# A nanobody against ribosomal silencing factor RsfS

The target, RsfS: MDYLKKESERRQEEKAQINQIVKRIYAVLDDKQAEDIKVIDISEISVLADYFVIAHGRNVSHIDALVDHVEQKLAEDGVFAKHIEKSTDRGWVLMDYSSVIVHIFSEQDRKFYELERIWADGKRIEDVSAL

The starting nanobody, numbered sequentially along the chain: QVQLQESGGGLVQPGGSLRLSCAASGSILYVLAMGWYRQTPGNQRELVATISSGGSTKYADSLKGRFTISRENAENTVYLQMNSLKPEDTAIYYCKYEFFDVGYRRREYWGQGTQVTVSS

In silico complex, binder last:
């Protein structure tokens, strides 16, 4: 009983911290004019992460700028990606923040891979400010 | 560890057909896309066709409907049907898989290549 209460309180605090990271990433992407930003809660369907954040940029330079600004903003708060991986054509960047995975695409690659369709059983977060 | 097994290449006369196949096995969490590229001496590998796990396809612009990419529904197998083959289609053909490994790292893996020769 005591362990169950402590575990529940710890998970709620962890979720609150993760939600702040998601809000921060969303704000940077929105401020830098990323297109069609989607946030999907996958915590109930996967143990690998709690959230996907998916967006696209207008071109490779815009994608690179989005990545750089997300990195810079999170680093100011002491948050660092475990990995950042770029596709060969530079139209897909994956930023692994452990419980939050950021995918920044070109529009062409976003339409081709349809990553959000793969995770359609997740919960789409319609209002990120409510997190 | 991922292994790719390519088959279906060989020698064919102009106008003929070949069907390439490539099967993947190993530590794959999630296949994202599968494709075929080709390479001639002195040139970089060029796209022939790709297909996503959702079924979206892309083809090189120079292919006038002669090549068709497809996959099995339960798949770790991708196919390339090549019809109306021409001598300029002579190349080494490589399959490529894009996937998430079990650590959720994005990986790209290439087959060893299969020779296609179109000769009169």
């Amino acid at each position: 009983m005591d362990y169950l209460k402590k575990e529940s309180e710890r998970r709620q605090e962890e979720k609150a911290q993760i939600n702040q990271i998601v809000k921060r990433i969303y704000a940077v992407l929105d401020d830098k004019q990323a297109e069609d930003i989607k946030v999907i809660d996958i915590s109930e369907i996967s143990v690998l992460a709690d959230y996907f954040v998916i967006a696209h940029g207008r071109n490779v330079s815009h994608i690179d700028a989005l990545v750089d600004h997300v990195e810079q903003k999170l680093a100011e708060d002491g948050v660092f990606a475990k990995h950042i991986e770029k596709s060969t054509d530079r139209g897909w960047v994956l930023m692994d923040y452990s419980s939050v995975i950021v995918h920044i695409f070109s529009e062409q690659d976003r339409k081709f891979y349809e990553l959000e369709r793969i995770w359609a059983d997740g919960k789409r977060i319609e209002d990120v400010s409510a997190l | 560890q991922v292994q790719l097994q390519e088959s279906g290449g060989g020698l064919v006369q102009p106008g003929g057909s070949l069907r390439l196949s490539c099967a993947a096995s190993g530590s794959i969490l999630y296949v994202l896309a599968m494709g075929w590229y080709r390479q001639t001496p002195g040139n970089q590998r060029e796209l022939v066709a790709t297909i996503s796990s959702g079924g979206s396809t892309k083809y090189a612009d120079s292919l006038k409907g002669r090549f068709t990419i497809s996959r099995e529904n339960a798949e770790n197998t991708v196919y390339l049907q090549m019809n109306s083959l021409k001598p300029e289609d002579t190349a080494i053909y490589y399959c490529k898989y894009e996937f998430f490994d079990v650590g959720y790292r994005r990986r790209e893996y290439w087959g060893q290549g299969t020779q296609v020769t179109v000769s009169s």

Nothing here was measured: all structures and outcomes are computed predictions.

## Around the target's Phe112 and Tyr113

Trial 1 makes the change I51W in CDR2, where the binder's Ile51 only grazes the target's Phe112. The design ranks lower than the start, which remains the running best. Trp51 finds no lasting contact, and the binder's Arg105 loses its bonds to the target's His83 and Glu85. The added bulk may disturb how the nanobody sits.

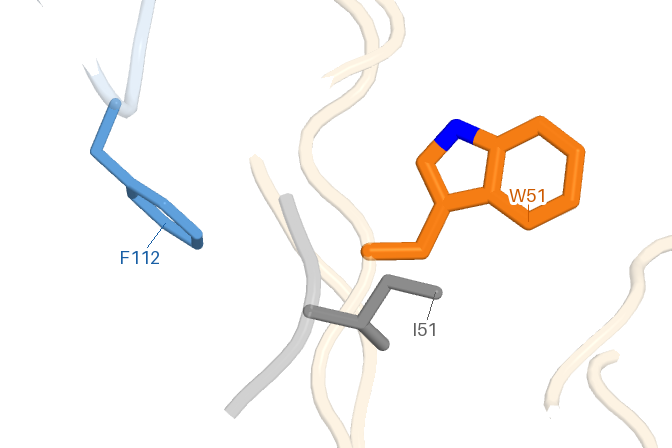
I51W near Phe112, with the old side chain in gray, the new one in orange and target residues in blue. Throughout, dashed lines are the polar contacts of just the one model drawn; the description keeps to bonds found in a majority of the models.

Trial 2 tries E98Y in CDR3. The binder's Glu98 rests against the target's Tyr113 and hydrogen-bonds to it. This variant ranks lower. Tyr98 lies against the target's Trp92 and Tyr113 but lacks the hydrogen bond, which suggests that a polar partner serves Tyr113 better than another ring.

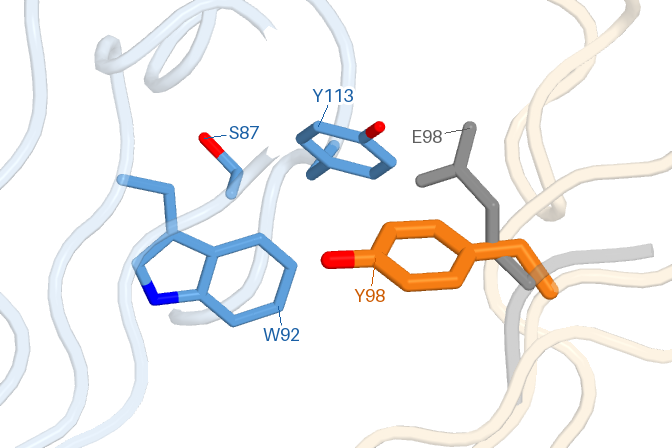
E98Y with the target's Ser87, Trp92 and Tyr113.

In trial 3, S56L replaces a binder serine that touches the target's Phe112. The ranking holds level, so Ser56 stays. Leucine keeps that contact and reaches the target's Glu114, but a charged neighbour probably offers a hydrophobic side chain little.

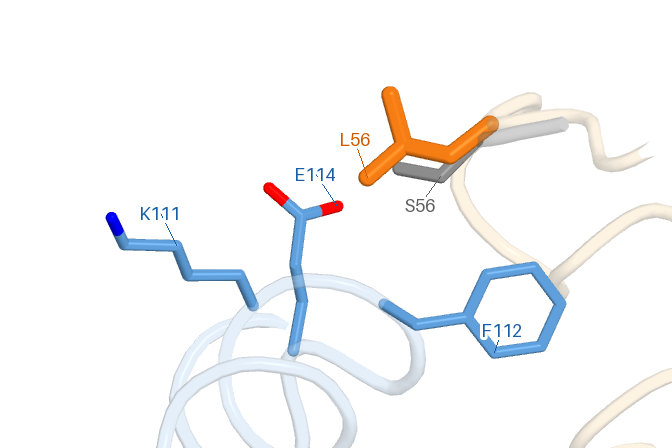
S56L with the target's Lys111, Phe112 and Glu114.

Trial 4 combines A33S and E108W. The binder's Ala33, in CDR1, lies against the target's Phe112, while its Glu108 hydrogen-bonds to the target's Thr88. The pair ranks about the same and is dropped. Ser33 still meets Phe112, whereas Trp108 gives up the bond and just brushes the target's Glu85. That bond may be dispensable, though the two changes could offset each other.

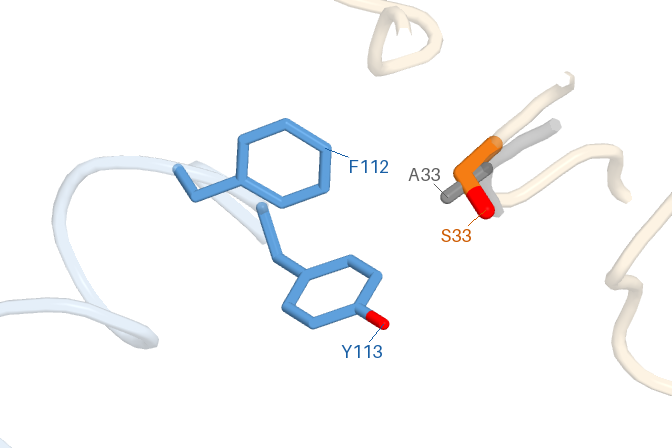
A33S beside the target's Phe112 and Tyr113.

## The aromatic residues of CDR3

Trial 5, F100I, replaces a binder ring that sits on the target's Trp92 and Leu94. The result ranks lower. Ile100 scarcely reaches Leu94, and the binder's Arg105 and Arg106 lose their bonds to the target strand carrying His83 and Glu85. The ring probably both covers a hydrophobic patch and steadies the loop.

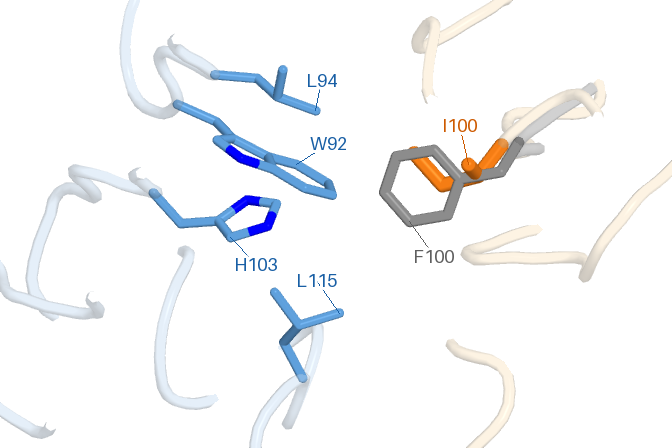
F100I with the target's Trp92, Leu94, His103 and Leu115.

Trial 6 makes Y104V. The binder's Tyr104 nestles among the target's Leu48, Phe52, Ile101 and Trp119. The rank is essentially unchanged, and tyrosine stays. Valine keeps only Leu48 and Ile101, so tyrosine's further reach seems to add little in this design.

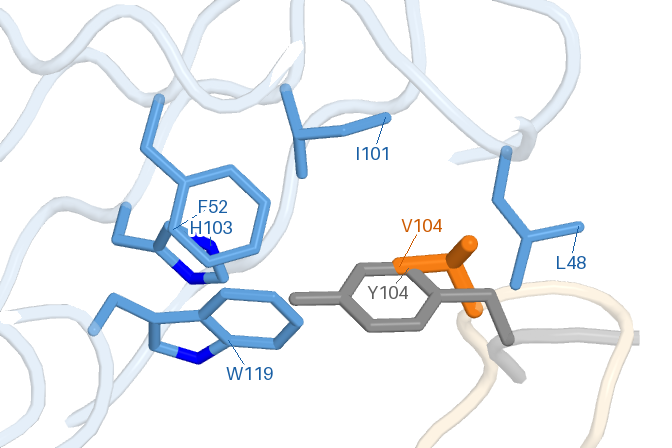
Y104V among the target's Leu48, Phe52, Ile101 and Trp119.

## CDR2 and the target's 112–118 stretch

Trial 7 introduces G54K, at a binder glycine in faint contact with the target's Arg117. It ranks lower. Lys54 rests on the target's Ile118 with no other contacts lost, so the cause is unclear. A positive charge near Arg117 may be unwelcome, or the turn may need glycine's flexibility.

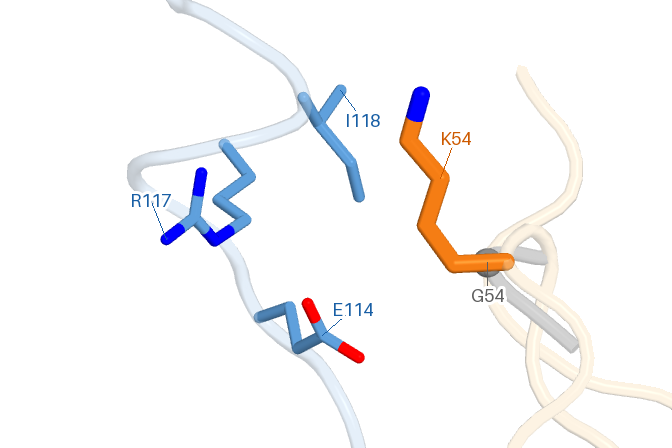
G54K with the target's Glu114, Arg117 and Ile118.

Trial 8 tests S52N. The binder's Ser52 touches the target's Phe112 and hydrogen-bonds to its backbone. The design ranks far lower. Asn52 keeps both interactions, but the binder's Ser56 comes away from Phe112. The contacts hardly account for so large a fall, though the site may be too tight for asparagine.

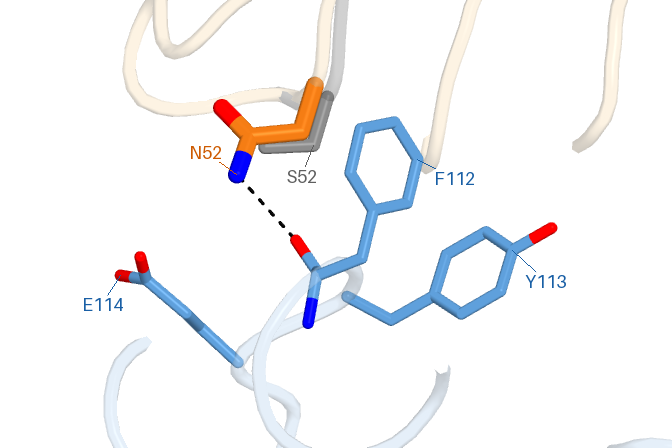
S52N with the target's Phe112, Tyr113 and Glu114.

Trial 9 pairs S53R with F100Y. The binder's Ser53 skims the target's Ile118, and its Phe100 covers the target's Trp92 and Leu94. Together they rank lower. Arg53 finds no steady partner, while Tyr100 shifts to the target's His103 and Leu115, hydrogen-bonding to the histidine. Leaving the Trp92 patch may be costly, but either change could be responsible.

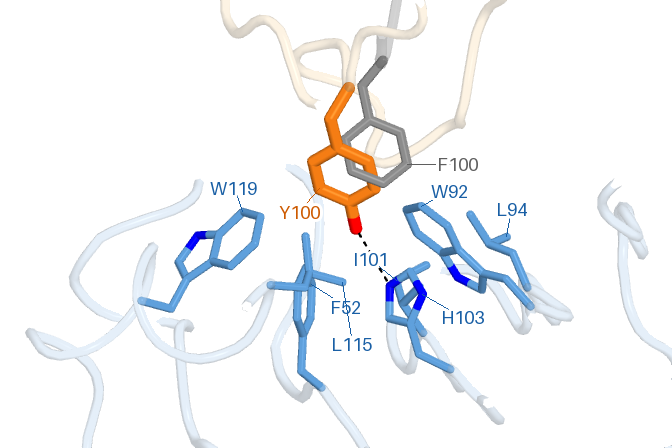
F100Y with the target's Trp92, Leu94, His103 and Leu115.

## The Phe52 pocket and the Phe112 site

Trial 10 makes Y104W and R105H. The binder's Tyr104 occupies the pocket lined by the target's Leu48, Phe52, Ile101 and Trp119. Its Arg105 hydrogen-bonds to the target's His83 and forms a salt bridge with Glu85. This design ranks higher and becomes the running best. Trp104 adds the target's Ala49 and Leu94, plus a backbone hydrogen bond to His83, while His105 simply leans on His83. Fuller hydrophobic packing may outweigh the lost salt bridge, but neither change is tested alone.

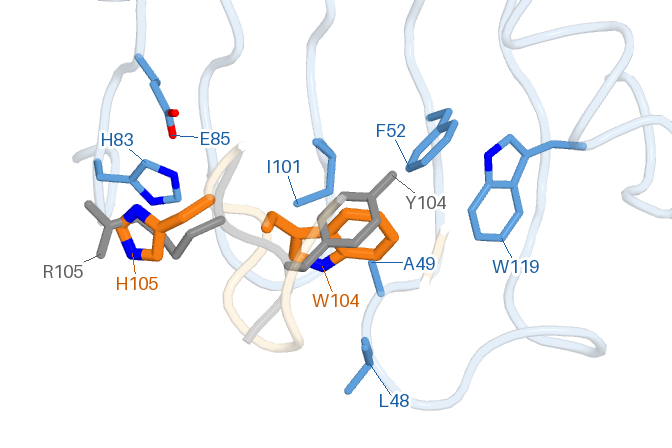
Y104W and R105H with the target's Leu48, Phe52, His83, Glu85 and Trp119.

Trial 11 combines S52H and S53G. The binder's Ser52 bonds to the backbone of the target's Phe112, and its Ser53 now rests on the target's Ile118. The variant ranks far lower. His52 touches Phe112 without the hydrogen bond, Gly53 hardly reaches Ile118, and the binder's Ala33 and Ser56 lose interactions with Phe112. Crowding at position 52 would agree with trial 8, although the glycine may contribute.

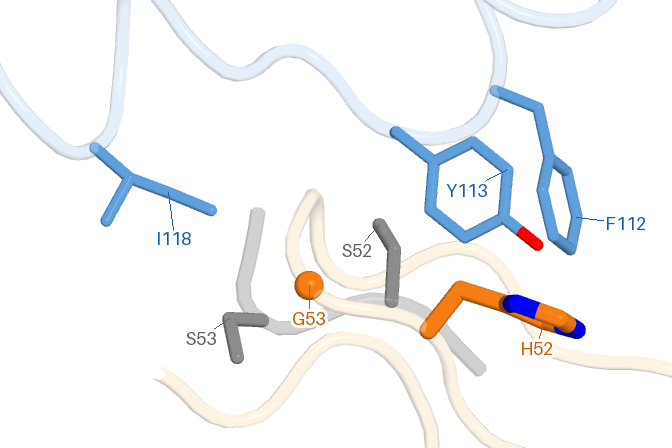
S52H and S53G with the target's Phe112, Tyr113 and Ile118.

Trial 12, W104I, replaces the binder tryptophan that spans the pocket from the target's Leu48 to Trp119. The design ranks far lower. Isoleucine reaches only the target's Phe52 and Ile101, and several CDR2 contacts vanish. Since valine earlier matched tyrosine, the likely lesson is that tryptophan in particular fills this pocket well, at least with His105 beside it.

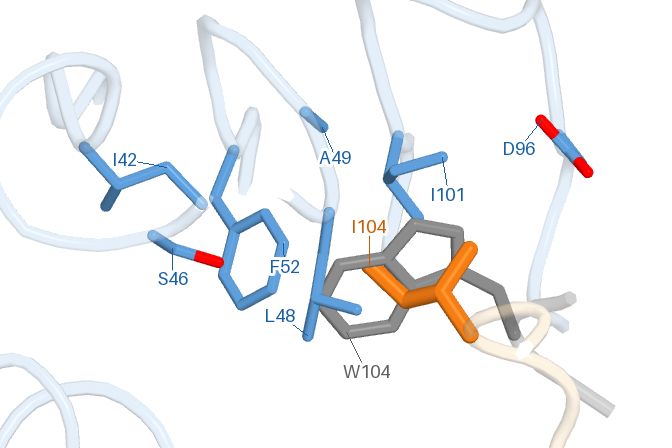
W104I with the target's Leu48, Ala49, Phe52 and Ile101.

## CDR3 along the target's strands

Trial 13 makes G103R, where the binder's glycine only brushes the target's His83 and Asp96. It ranks higher, and Arg103 joins the running best. The arginine forms a salt bridge with Asp96, lies against the target's Leu48 and hydrogen-bonds to the backbone of Leu48 and Ser98. These interactions apparently outweigh the nearby positive charge of the target's Lys82.

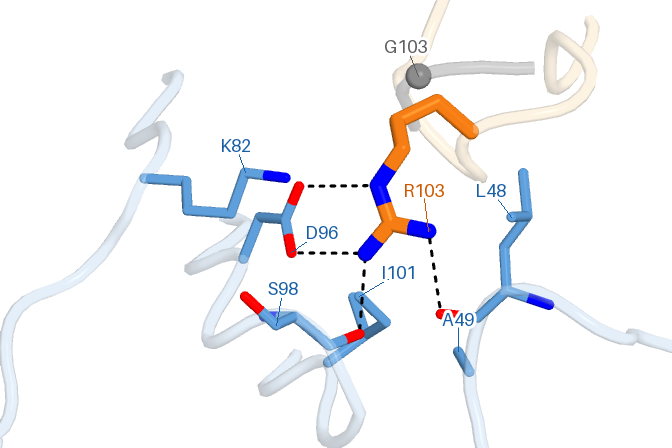
G103R with the target's Leu48, Lys82, Asp96 and Ser98.

In trial 14 the change is R106K. The binder's Arg106 lies along the target's Glu85 and Trp92, bonding to Glu85 through its own backbone. The two designs rank alike, so arginine stays. Lysine reproduces these contacts, probably because a backbone bond and a long side chain are available to either residue.

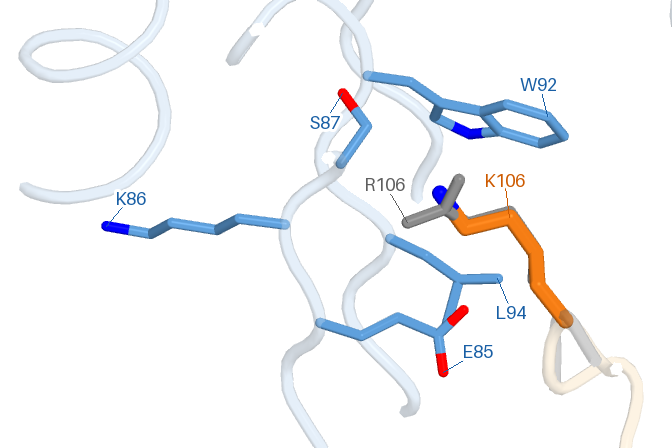
R106K with the target's Glu85, Trp92 and Leu94.

## Beside the target's Phe112, Leu48 and Ile118

Trial 15 combines S52N with V102S. The binder's Ser52 holds the backbone of the target's Phe112, and its Val102 grazes the target's Leu48. The combination ranks lower. Both new residues keep the old contacts, but the binder's Ser56 again leaves Phe112, and its Lys58 loses a salt bridge to the target's Asp109. Trial 8 makes Asn52 the likelier cause.

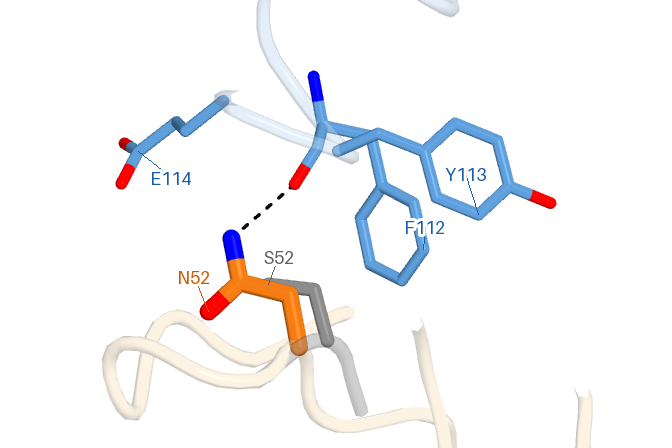
S52N beside the target's Phe112, Tyr113 and Glu114.

Trial 16 tries Y30R in CDR1, where the binder's Tyr30 rests on the target's Ile118. The design ranks higher and becomes the running best. Arg30 lies against the target's Trp119 instead. Arginine often stacks favorably on aromatic rings, which may explain the gain.

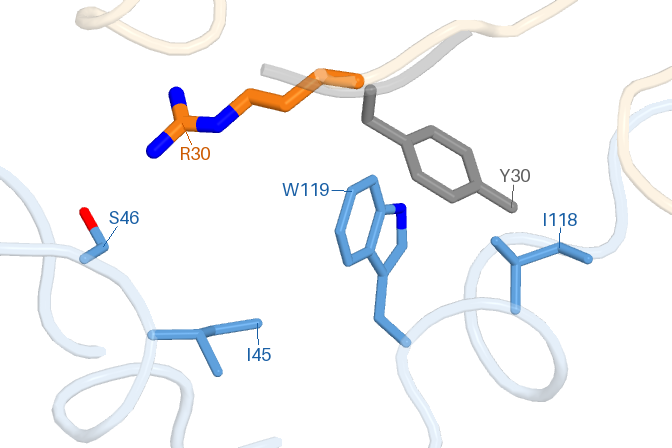
Y30R with the target's Ile45, Ser46, Ile118 and Trp119.

## What RsfS wants from a binder

The best design overall carries Y30R, G103R, Y104W and R105H, and ranks far higher than the start, with a confidently predicted interface.

Its sequence: QVQLQESGGGLVQPGGSLRLSCAASGSILRVLAMGWYRQTPGNQRELVATISSGGSTKYADSLKGRFTISRENAENTVYLQMNSLKPEDTAIYYCKYEFFDVRWHRREYWGQGTQVTVSS

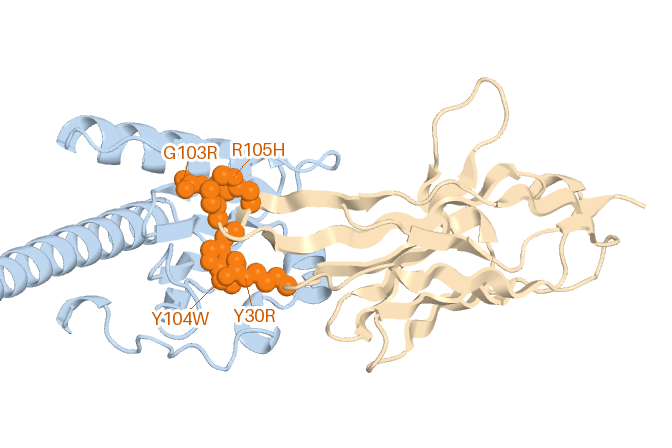
The final complex, with the target in pale blue, the binder in pale orange and the changed side chains as orange spheres.

In CDR3, the predictions favor tryptophan at 104, by the target's Phe52 and Trp119, and arginine at 103 to pair with the target's Asp96. They also favor phenylalanine at 100 against the target's Trp92, and glutamate at 98 to bond with its Tyr113. Histidine at 105 is carried along without separate evidence, and position 106 accepts arginine or lysine.

Around the target's Phe112, the modelled interface prefers a small hydrogen-bonding serine at binder position 52 and glycine at 54, with the binder's Lys58 reaching the target's Asp109. In CDR1, arginine at 30 is favored beside the target's Trp119.

The predictions argue against larger residues at binder positions 51, 52 and 54, tyrosine at 98, and isoleucine in place of Phe100 or Trp104.